Client: The target is the OmpA-like domain-containing protein from Sphingobium fontiphilum: MHRRPIFALVMLWATMTSPAAAMSVNFGPVYVRFEGEAGTPADQAAVANLIIAIMSMFPDDNATICSIPSSSKEGAKRRAIVRDLLIAGHIAPSRLETIEFCKESWMSGKDPKGSVMVILNWLKSD

The starting antibody Fv, numbered sequentially along each chain, is: VH: EVQLQQSGAELVKPGASVKLSCTASGFTLARYQIHWVKQRPEQGLEWIGRILAAVNYIKYDPKFQGKATITADTSSNAAYLQLSSLTSEDTAVYFCARASRGLDYWGQGTLVTVSS VL: DIVLTQSPASLAVSLGQRATISCRASESLDLNGANRLHWYQQKPGQPPKLLIYRASKLASGIPTRFSGSGSRTDFTLTINPVEADDVATYYCQQDFFVPLAFGGGTKLEIK

Modelled complex:
């Protein structure tokens, strides 16, 4: 049994048809870490589950997946891990954009090195 | 009609704690980010933090980490702001607001006055 | 942290004339084609009221004499024509990145 109470609640809300009221919520960046204490596969899965839950609540939002620069050369592998976790959680691939590096304007200078940033709340122009 | 109703004014002593409430009507609170904003007398607006109750996702401005605790009760359709270790710098009006296309609905504000 | 700098801090405008308020962000607020900058009006003793969202979109119930423009780091709120009911403080606010930030405010007075 892999169904969580949060997953069940999210699935119920995903069937709602209130697109204007539910669309435009910026959650800020979410980081999936690969280095340090918070970089275990279990921690990565937990963060991915949070992203999946949010994206399921807001079905019109897309996500951008990008790497925070580090001394490591594993960026492409780490982005793929994150992308695959989200797809395994039933996020349509068409809702996921992958770019090599996060834009400088998206980074705060306090971003965890070697992490993958997921930016939620992509909105089409009105 | 969408509304956010906040609890009444508070007069408290330094060192105490206070818990403010923000009750939603006309929408399901857990489906929206609820934000808390501080405004000191004659001053601008400061963002405290936000909660998305459906997934228990909470973020704070680092300046309020340890000072503020944001919670929600989905059965009461309400969000709460607890302020701890109060000082005169905490004397302010505290607003809750719903996020959608910007902060589109605001509560009326709760005045917290910290005096000895 | 993203800093929003509003100018001027205050201005006085004659009834029927144009008021122009500037907000400059320390970093680009363009998120995949959406500029994450909003404008609020606050009258004394009241909560802020949303006027403009995502730089240029008029909020529900707001008169068309309010308009917003700009992109990336430079944004403008225009009130044309100014009416007596517009006496208030105006704030820009970004929700591009946490912590969210407000500008310092611009106090509009009539002549």
């Amino acid at each position: 049994m892999h169904r969580r109470p949060i997953f069940a609640l999210v699935m119920l809300w995903a069937t709602m048809t209130s697109p204007a009221a539910a669309m435009s919520v910026n959650f800020g960046p979410v980081y999936v870490r690969f280095e340090g204490e918070a970089g275990t596969p279990a921690d990565q899965a937990a963060v991915a589950n949070l992203i999946i839950a949010i994206m399921s609540m807001f079905p019109d939002d897309n996500a951008t997946i990008c790497s925070i620069p580090s001394s490591s050369k594993e960026g492409a592998k780490r982005r793929a891990i994150v992308r695959d976790l989200l797809i395994a959680g039933h996020i349509a691939p068409s809702r996921l954009e992958t770019i090599e590096f996060c834009k400088e304007s998206w980074m705060s200078g306090k971003d965890p090195k070697g992490s993958v940033m997921v930016i939620l709340n992509w909105l089409k122009s009105d | 009609e969408v509304q956010l109703q906040q609890s009444g004014a508070e007069l408290v002593k330094p060192g105490a704690s206070v818990k403010l409430s923000c009750t939603a009507s006309g929408f399901t609170l857990a489906r929206y980010q609820i934000h808390w904003v501080k405004q000191r007398p004659e001053q601008g607006l400061e963002w405290i933090g936000r909660i998305l109750a459906a997934v228990n996702y909470i973020k704070y401005d680092p300046k309020f980490q340890g000072k503020a605790t944001i919670t929600a009760d989905t059965s009461s359709n309400a969000a709460y702001l607890q302020l701890s270790s109060l000082t005169s710098e905490d004397t302010a009006v505290y607003f809750c607001a719903r996020a959608s296309r910007g902060l589109d609905y605001w509560g009326q504000g709760t005045l917290v006055t910290v005096s000895s | 942290d993203i800093v929003l700098t509003q100018s001027p801090a205050s201005l006085a405008v004659s009834l029927g004339q144009r008021a122009t308020i500037s907000c400059r962000a320390s970093e680009s607020l363009d998120l995949n084609g959406a500029n994450r900058l909003h404008w609020y009006q606050q009258k004394p003793g009241q909560p802020p009221k949303l006027l403009i969202y995502r730089a240029s979109k008029l909020a529900s119930g707001i008169p068309t004499r309010f308009s917003g423009s700009g992109s990336r780091t430079d944004f403008t709120l225009t009130i044309n024509p100014v009416e007596a009911d517009d006496v208030a403080t105006y704030y820009c606010q970004q929700d591009f990145f946490v912590p969210l930030a407000f500008g310092g405010g611009t106090k509009l007075e009539i002549k």

Consultant: Every structure and binding outcome here is predicted rather than measured.

Client: Does changing VH glutamine 33 to leucine, VH leucine 52 to phenylalanine, VL leucine 31 to phenylalanine and VL arginine 36 to glutamine strengthen binding?

Consultant: Yes, predicted binding strengthens, making this the incumbent, the design to build on. The pose shifts. VH Leu33 keeps target Val25 and Phe27, while VH Phe52 adds Ile54 to its target contacts Phe27, Met57 and Phe58. VL Phe31 moves from target Ile119 to Trp106, and VL Gln36 hydrogen-bonds to target Asn26. Fuller hydrophobic packing probably helps, though no mutation earns individual credit.

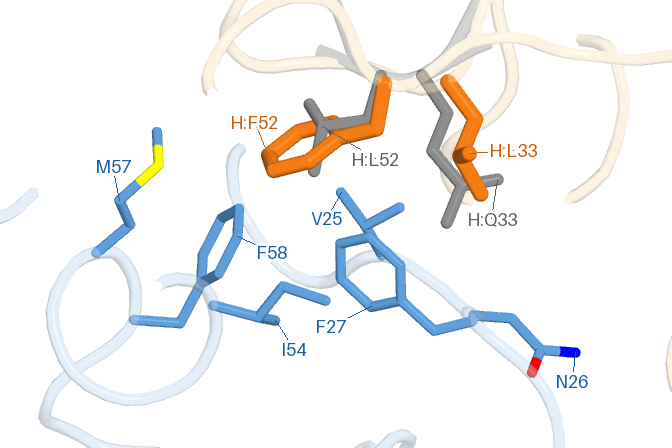
VH leucine 52 to phenylalanine and glutamine 33 to leucine, old side chains gray and new orange, with target Val25, Phe27 and Ile54 in blue. Throughout, dashed lines are the polar contacts of just the one model drawn; the text goes by what most predictions agree on, which may be fewer bonds.

Client: Is VH alanine 54 to valine with VL lysine 57 to arginine an upgrade?

Consultant: No, it's a predicted downgrade, so the incumbent stays. VH Val54 meets target Met57 just as alanine does. VL Arg57 gains a hydrogen bond to target Asp126's backbone, but VH Arg31 loses one to target Met57's, possibly a poor trade.

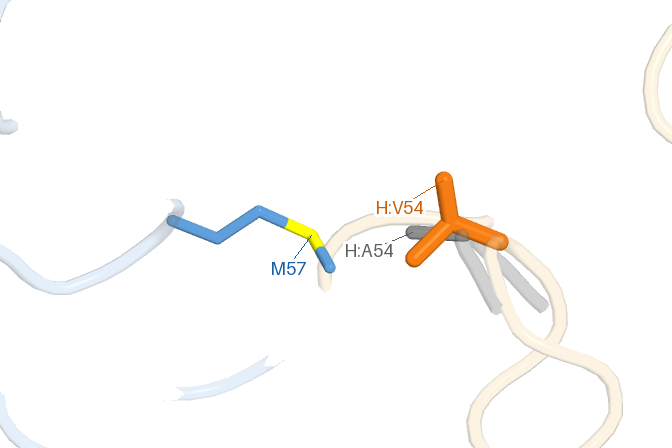
VH alanine 54 to valine beside target Met57.

Client: Consider VH arginine 50 to phenylalanine with VL arginine 54 to serine. Does this raise, lower or preserve binding?

Consultant: It lowers predicted binding sharply, leaving no reliable pose. In the incumbent, VH Arg50 hydrogen-bonds to target Phe27's backbone and VL Arg54 rests against target Leu123. Phenylalanine's ring cannot donate that bond and serine has little reach, so either could be responsible.

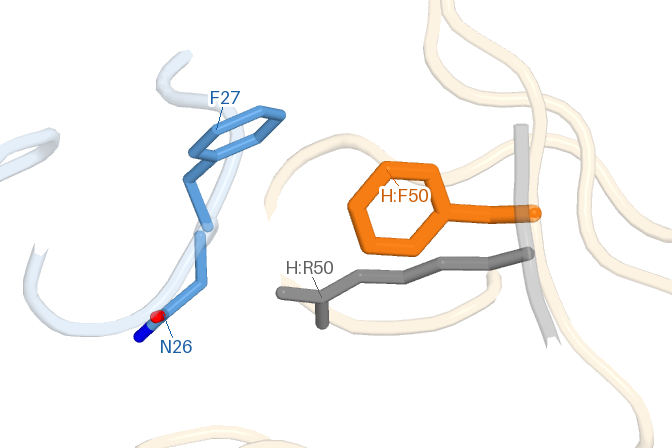
VH arginine 50 to phenylalanine beside target Asn26 and Phe27.

Client: Does changing VH tyrosine 32 to methionine, leucine 33 to serine, phenylalanine 52 to tyrosine and arginine 101 to lysine strengthen binding?

Consultant: No, predicted binding gets far weaker, and the placement is uncertain. The incumbent's VH Tyr32 touches target Met23, VH Arg101 bonds to target Ala21's backbone, and VH Leu33 and Phe52 share target Phe27. Bringing hydroxyls into that greasy patch may be costly.

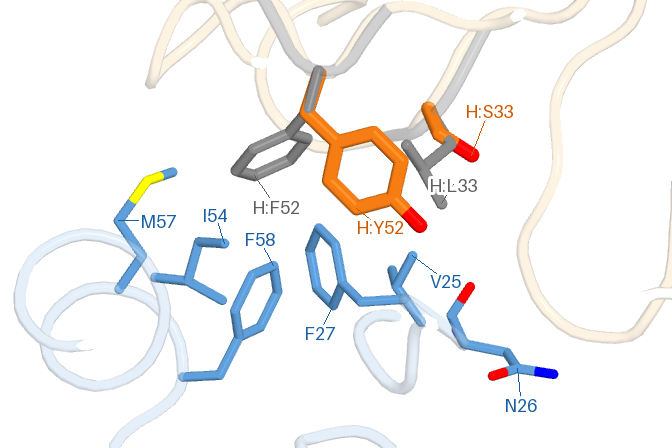
VH phenylalanine 52 to tyrosine and leucine 33 to serine, overlaid on the earlier pose, near target Val25, Phe27 and Phe58.

Client: Is VH tyrosine 32 to histidine with VL aspartate 95 to glutamate an upgrade?

Consultant: Yes, it's a predicted upgrade, and both mutations carry forward. VH His32 gives up target Met23. VL Glu95 keeps its backbone hydrogen bond to target Asn26 but loses the side-chain one. VL Asp30's backbone gains a bond to target Ser105, yet the contacts don't clearly explain the improvement.

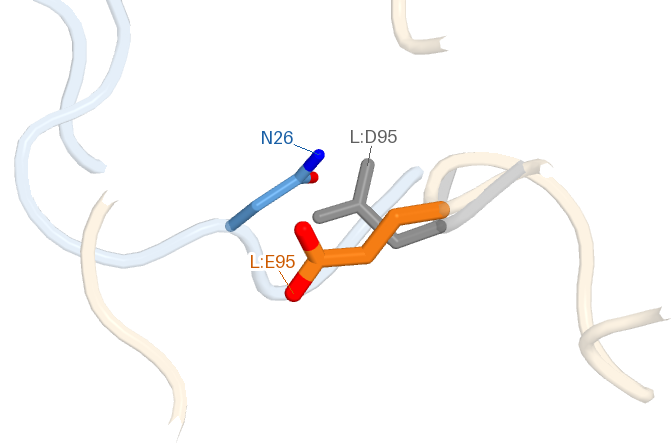
VL aspartate 95 to glutamate beside target Asn26.

Client: Consider VH leucine 33 to histidine with VL asparagine 32 to histidine. What happens to binding?

Consultant: It falls in the prediction. VH His33 keeps target Phe27 but loses Val25, perhaps being too polar there. VL His32 trades a bond to target Lys103 for bonds to Thr64 and Glu97, while VL Asp30 loses target Ser105.

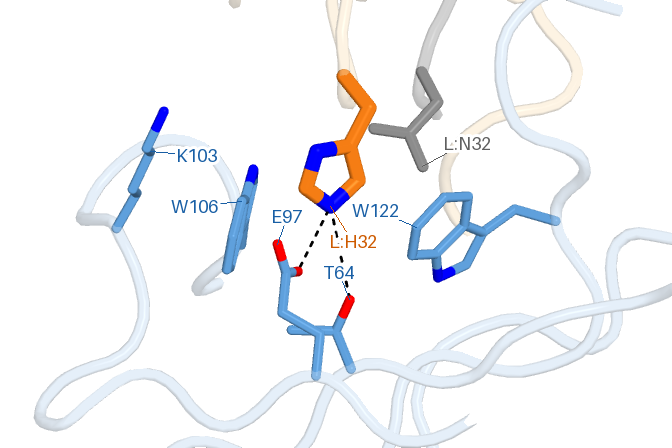
VL asparagine 32 to histidine among target Thr64, Glu97 and Lys103.

Client: Does VH phenylalanine 52 to tyrosine, with VL aspartate 30 to serine, glutamine 36 to proline and phenylalanine 97 to tyrosine, strengthen binding?

Consultant: No, computed binding is much weaker, with no trustworthy pose. Proline cannot reproduce VL Gln36's hydrogen bond to target Asn26, and VH Tyr52 again brings a hydroxyl toward hydrophobic residues. The other mutations could disturb contacts along target Ser105 to Ser108.

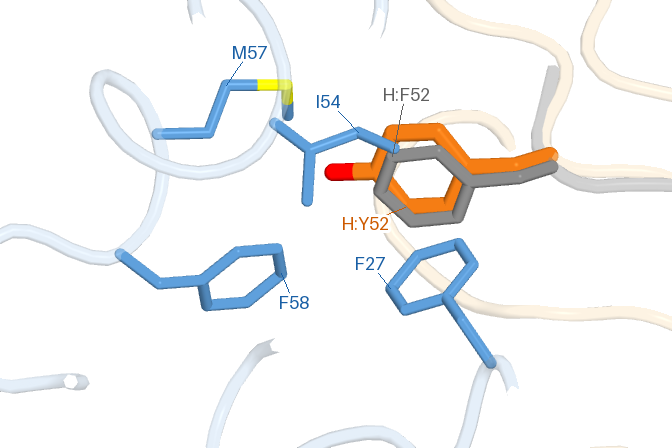
VH phenylalanine 52 to tyrosine, overlaid on the earlier pose, near target Phe27, Ile54, Met57 and Phe58.

Client: Is changing VH arginine 50 to lysine, phenylalanine 52 to glutamine, serine 100 to threonine and arginine 101 to proline an upgrade?

Consultant: No, it's a large predicted downgrade, without a dependable pose. The incumbent's VH Ser100 and Arg101 only graze the target, so I suspect the loss of VH Phe52's ring from the hydrophobic patch, although proline could also distort its loop.

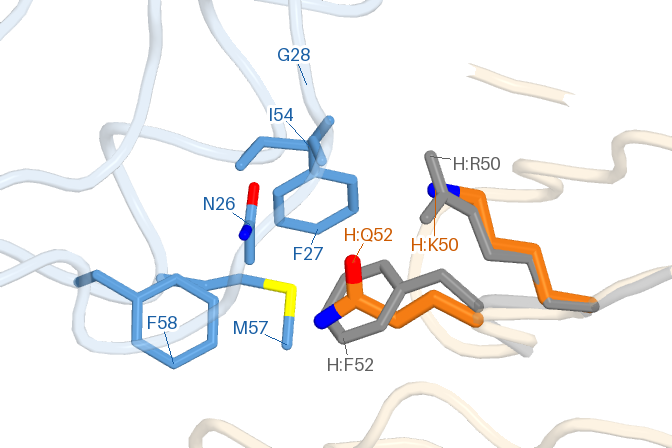
VH phenylalanine 52 to glutamine and arginine 50 to lysine, overlaid on the earlier pose, near target Phe27 and Met57.

Client: Consider VH arginine 31 to tyrosine, leucine 33 to isoleucine, tyrosine 57 to phenylalanine and serine 100 to proline. Does binding rise, fall or hold?

Consultant: Predicted binding falls steeply. VH Ile33 and Phe57 keep their partners, and VH Pro100 settles against target Ser24 and Val25. However, VH Tyr31 loses arginine's bond to target Met57's backbone, and VL Asn32 loses target Lys103. Those losses may outweigh the added packing.

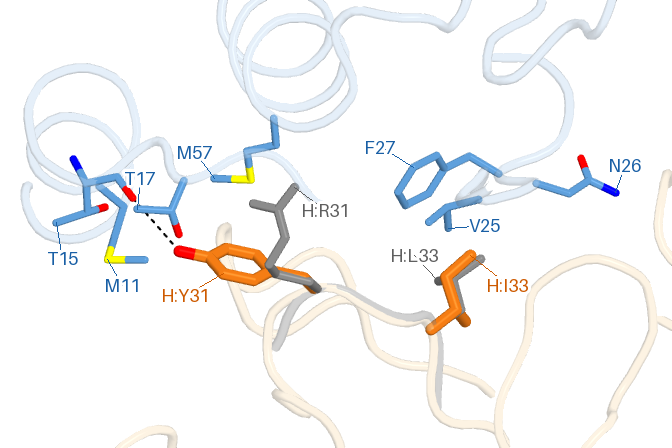
VH arginine 31 to tyrosine and leucine 33 to isoleucine, with the old binder overlaid on the new pose, near target Val25, Phe27 and Met57.

Client: Does VH serine 100 to aspartate with VL glutamine 36 to tyrosine strengthen binding?

Consultant: No, modelled binding gets weaker. VL Tyr36 leans on target Asn26 without glutamine's hydrogen bond, and its loop loses bonds to target Lys103 and Ser105, which may explain the decline. VH Asp100, like serine, only skims the target.

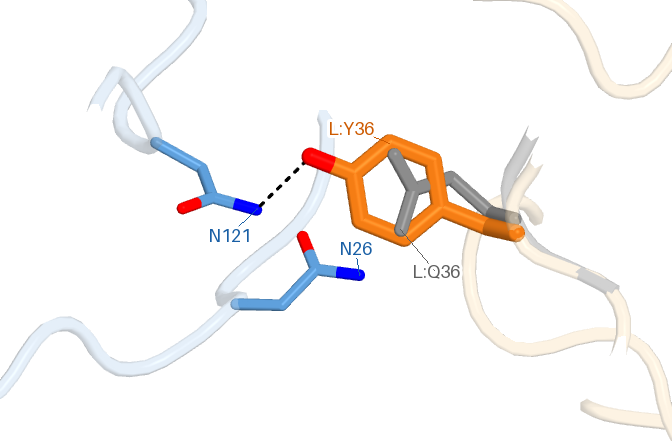
VL glutamine 36 to tyrosine beside target Asn26 and Asn121.

Client: Is VL phenylalanine 96 to arginine with VL phenylalanine 97 to leucine an upgrade?

Consultant: Yes, it's a predicted upgrade and the new incumbent. VL Arg96 exchanges packing against target Gly28, Pro29 and Trp106 for hydrogen bonds to the backbone of target Ser105 and Met107. VL Leu97 retains only target Ser108, while VL Asn32 gains bonds to target Ser105 and Trp106. Arginine's long, multi-donor side chain plausibly suits these backbone carbonyls, offsetting losses such as VL Gln36's bond to target Asn26.

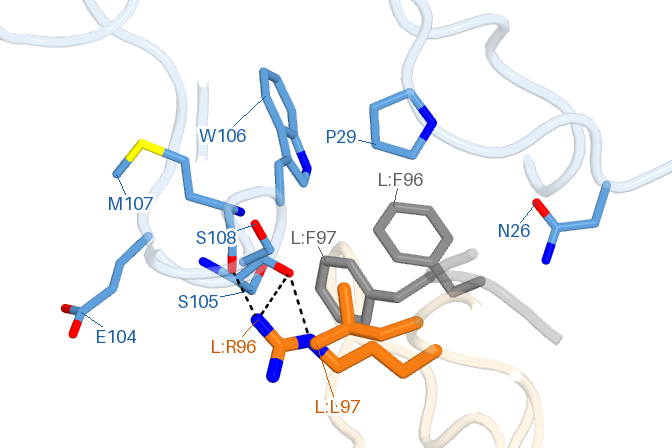
VL phenylalanine 96 to arginine and phenylalanine 97 to leucine near target Ser105, Trp106, Met107 and Ser108.

Client: Consider VH arginine 31 to tyrosine, with VL phenylalanine 31 to leucine, lysine 57 to arginine and arginine 96 to valine. Does this step raise, lower or preserve binding?

Consultant: It lowers expected binding greatly. VH Tyr31 and VL Val96 forfeit the arginines' bonds to the target backbone, and VL Leu31 loses target Trp106. A new salt bridge from VL Arg57 to target Asp126 apparently cannot compensate.

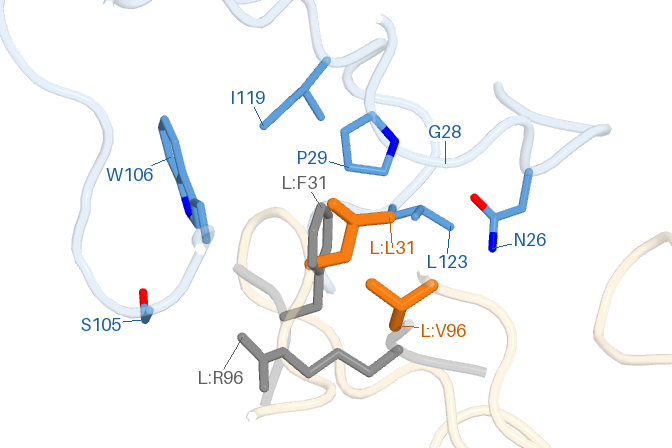
VL phenylalanine 31 to leucine and arginine 96 to valine near target Pro29, Ser105 and Trp106.

Client: Does VH serine 100 to asparagine with VL arginine 96 to phenylalanine strengthen binding?

Consultant: No, predicted binding gets far weaker. VH Asn100 still only brushes target Ser24, whereas VL Phe96 touches target Pro29 instead of bonding to Ser105 and Met107. This points to VL Arg96's importance without isolating it.

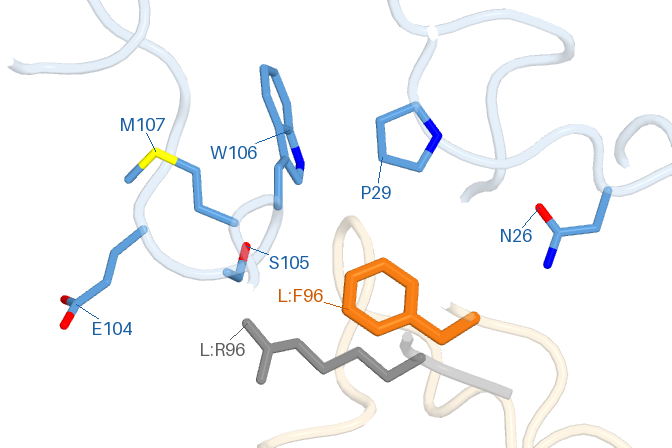
VL arginine 96 to phenylalanine near target Pro29, Ser105 and Met107.

Client: Is VH serine 100 to leucine with VL asparagine 32 to histidine an upgrade?

Consultant: No, it's a major computed downgrade. VH Leu100 picks up target Met23, and VL His32 lies against target Trp106 and Ile119. Asparagine's hydrogen bonds to target Ser105 and Trp106 vanish, suggesting its compact amide fits better than a ring.

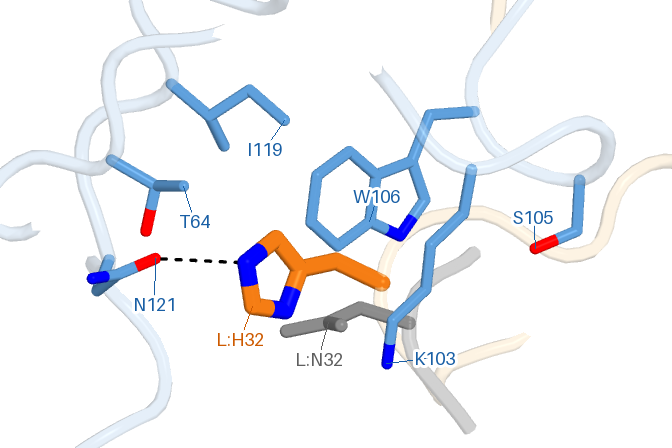
VL asparagine 32 to histidine near target Ser105, Trp106 and Ile119.

Client: Consider VH arginine 50 to lysine, with VL phenylalanine 31 to valine, asparagine 32 to leucine and glutamate 95 to aspartate. How does binding respond?

Consultant: It drops heavily in the prediction. VH Lys50 preserves the bond to target Phe27, and VL Asp95 gains one to target Asn26. The likelier trouble is that the smaller VL Val31 loses target Pro29 and Trp106, while nonpolar VL Leu32 replaces hydrogen bonding with packing.

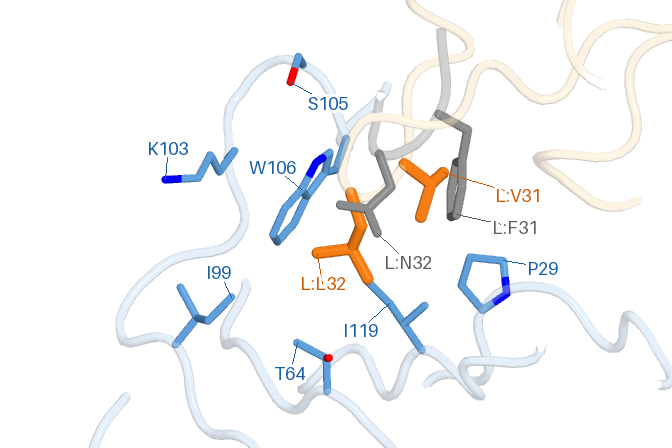
VL asparagine 32 to leucine and phenylalanine 31 to valine near target Pro29, Trp106 and Ile119.

Client: Does VL phenylalanine 31 to tyrosine with VL asparagine 32 to arginine strengthen binding?

Consultant: No, modelled binding is much weaker. VL Tyr31 leaves target Pro29, Trp106 and Ile119 for Trp122. VL Arg32 contacts target Trp106 and Ile119 without asparagine's hydrogen bonds. The larger pair may not fit this surface.

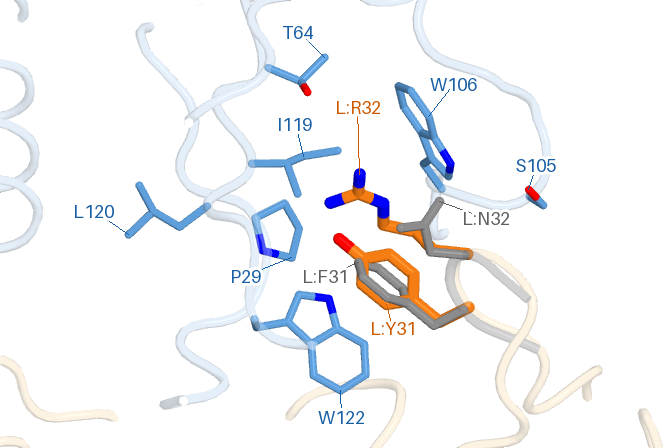
VL asparagine 32 to arginine and phenylalanine 31 to tyrosine near target Trp106, Ile119 and Trp122.

Client: Is VH leucine 33 to tyrosine with VL lysine 57 to serine an upgrade?

Consultant: No, it's a steep predicted downgrade. VH Tyr33 swaps target Val25 and Asn26 for Phe27, and VH Arg50 loses its bond to that residue's backbone, possibly through crowding. VL Ser57 sheds only a marginal contact with target Asp126.

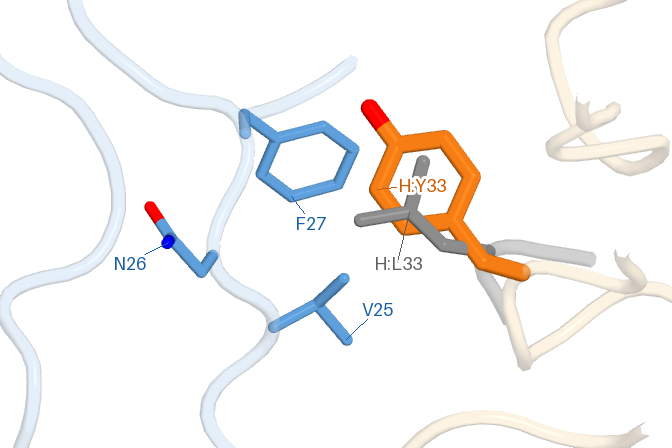
VH leucine 33 to tyrosine near target Val25, Asn26 and Phe27.

Client: Which design comes out best?

Consultant: The incumbent from step eleven, which also carries the mutations of steps one and five, is predicted to bind far better than the start: VH: EVQLQQSGAELVKPGASVKLSCTASGFTLARHLIHWVKQRPEQGLEWIGRIFAAVNYIKYDPKFQGKATITADTSSNAAYLQLSSLTSEDTAVYFCARASRGLDYWGQGTLVTVSS VL: DIVLTQSPASLAVSLGQRATISCRASESLDFNGANQLHWYQQKPGQPPKLLIYRASKLASGIPTRFSGSGSRTDFTLTINPVEADDVATYYCQQERLVPLAFGGGTKLEIK

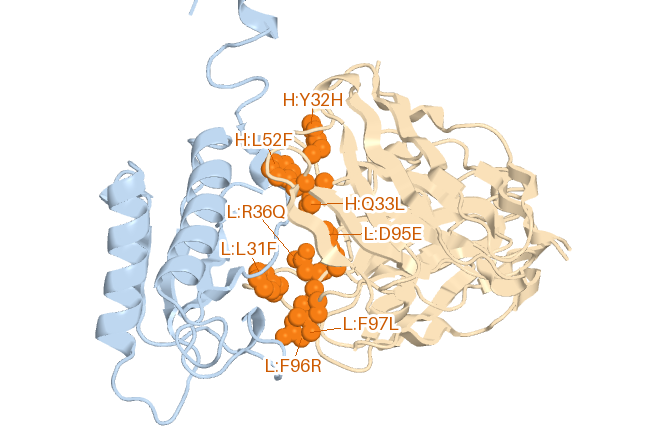
The whole final complex, target pale blue and binder pale orange, with side chains that differ from the start as orange spheres.

Client: What does this target want from a binder?

Consultant: The predictions favor hydrophobic packing flanked by hydrogen bonds to the target backbone, though grouped mutations make each preference an inference. For packing, they favor VH Phe52 against target Phe27, Met57 and Phe58, aliphatic VH Leu33 beside target Val25, and VL Phe31 against target Pro29, Trp106 and Ile119.

For backbone bonds, they favor long donors: VH Arg31 to target Met57, VH Arg50 to target Phe27, and VL Arg96 to target Ser105 and Met107. Small, polar VL Asn32 suits target Ser105 and Trp106, while VH Arg101 and VL Arg54 form salt bridges with target Asp126.

They disfavor polar side chains at VH 33 and 52, bulkier ones at VL 32, and giving up those backbone bonds for extra packing.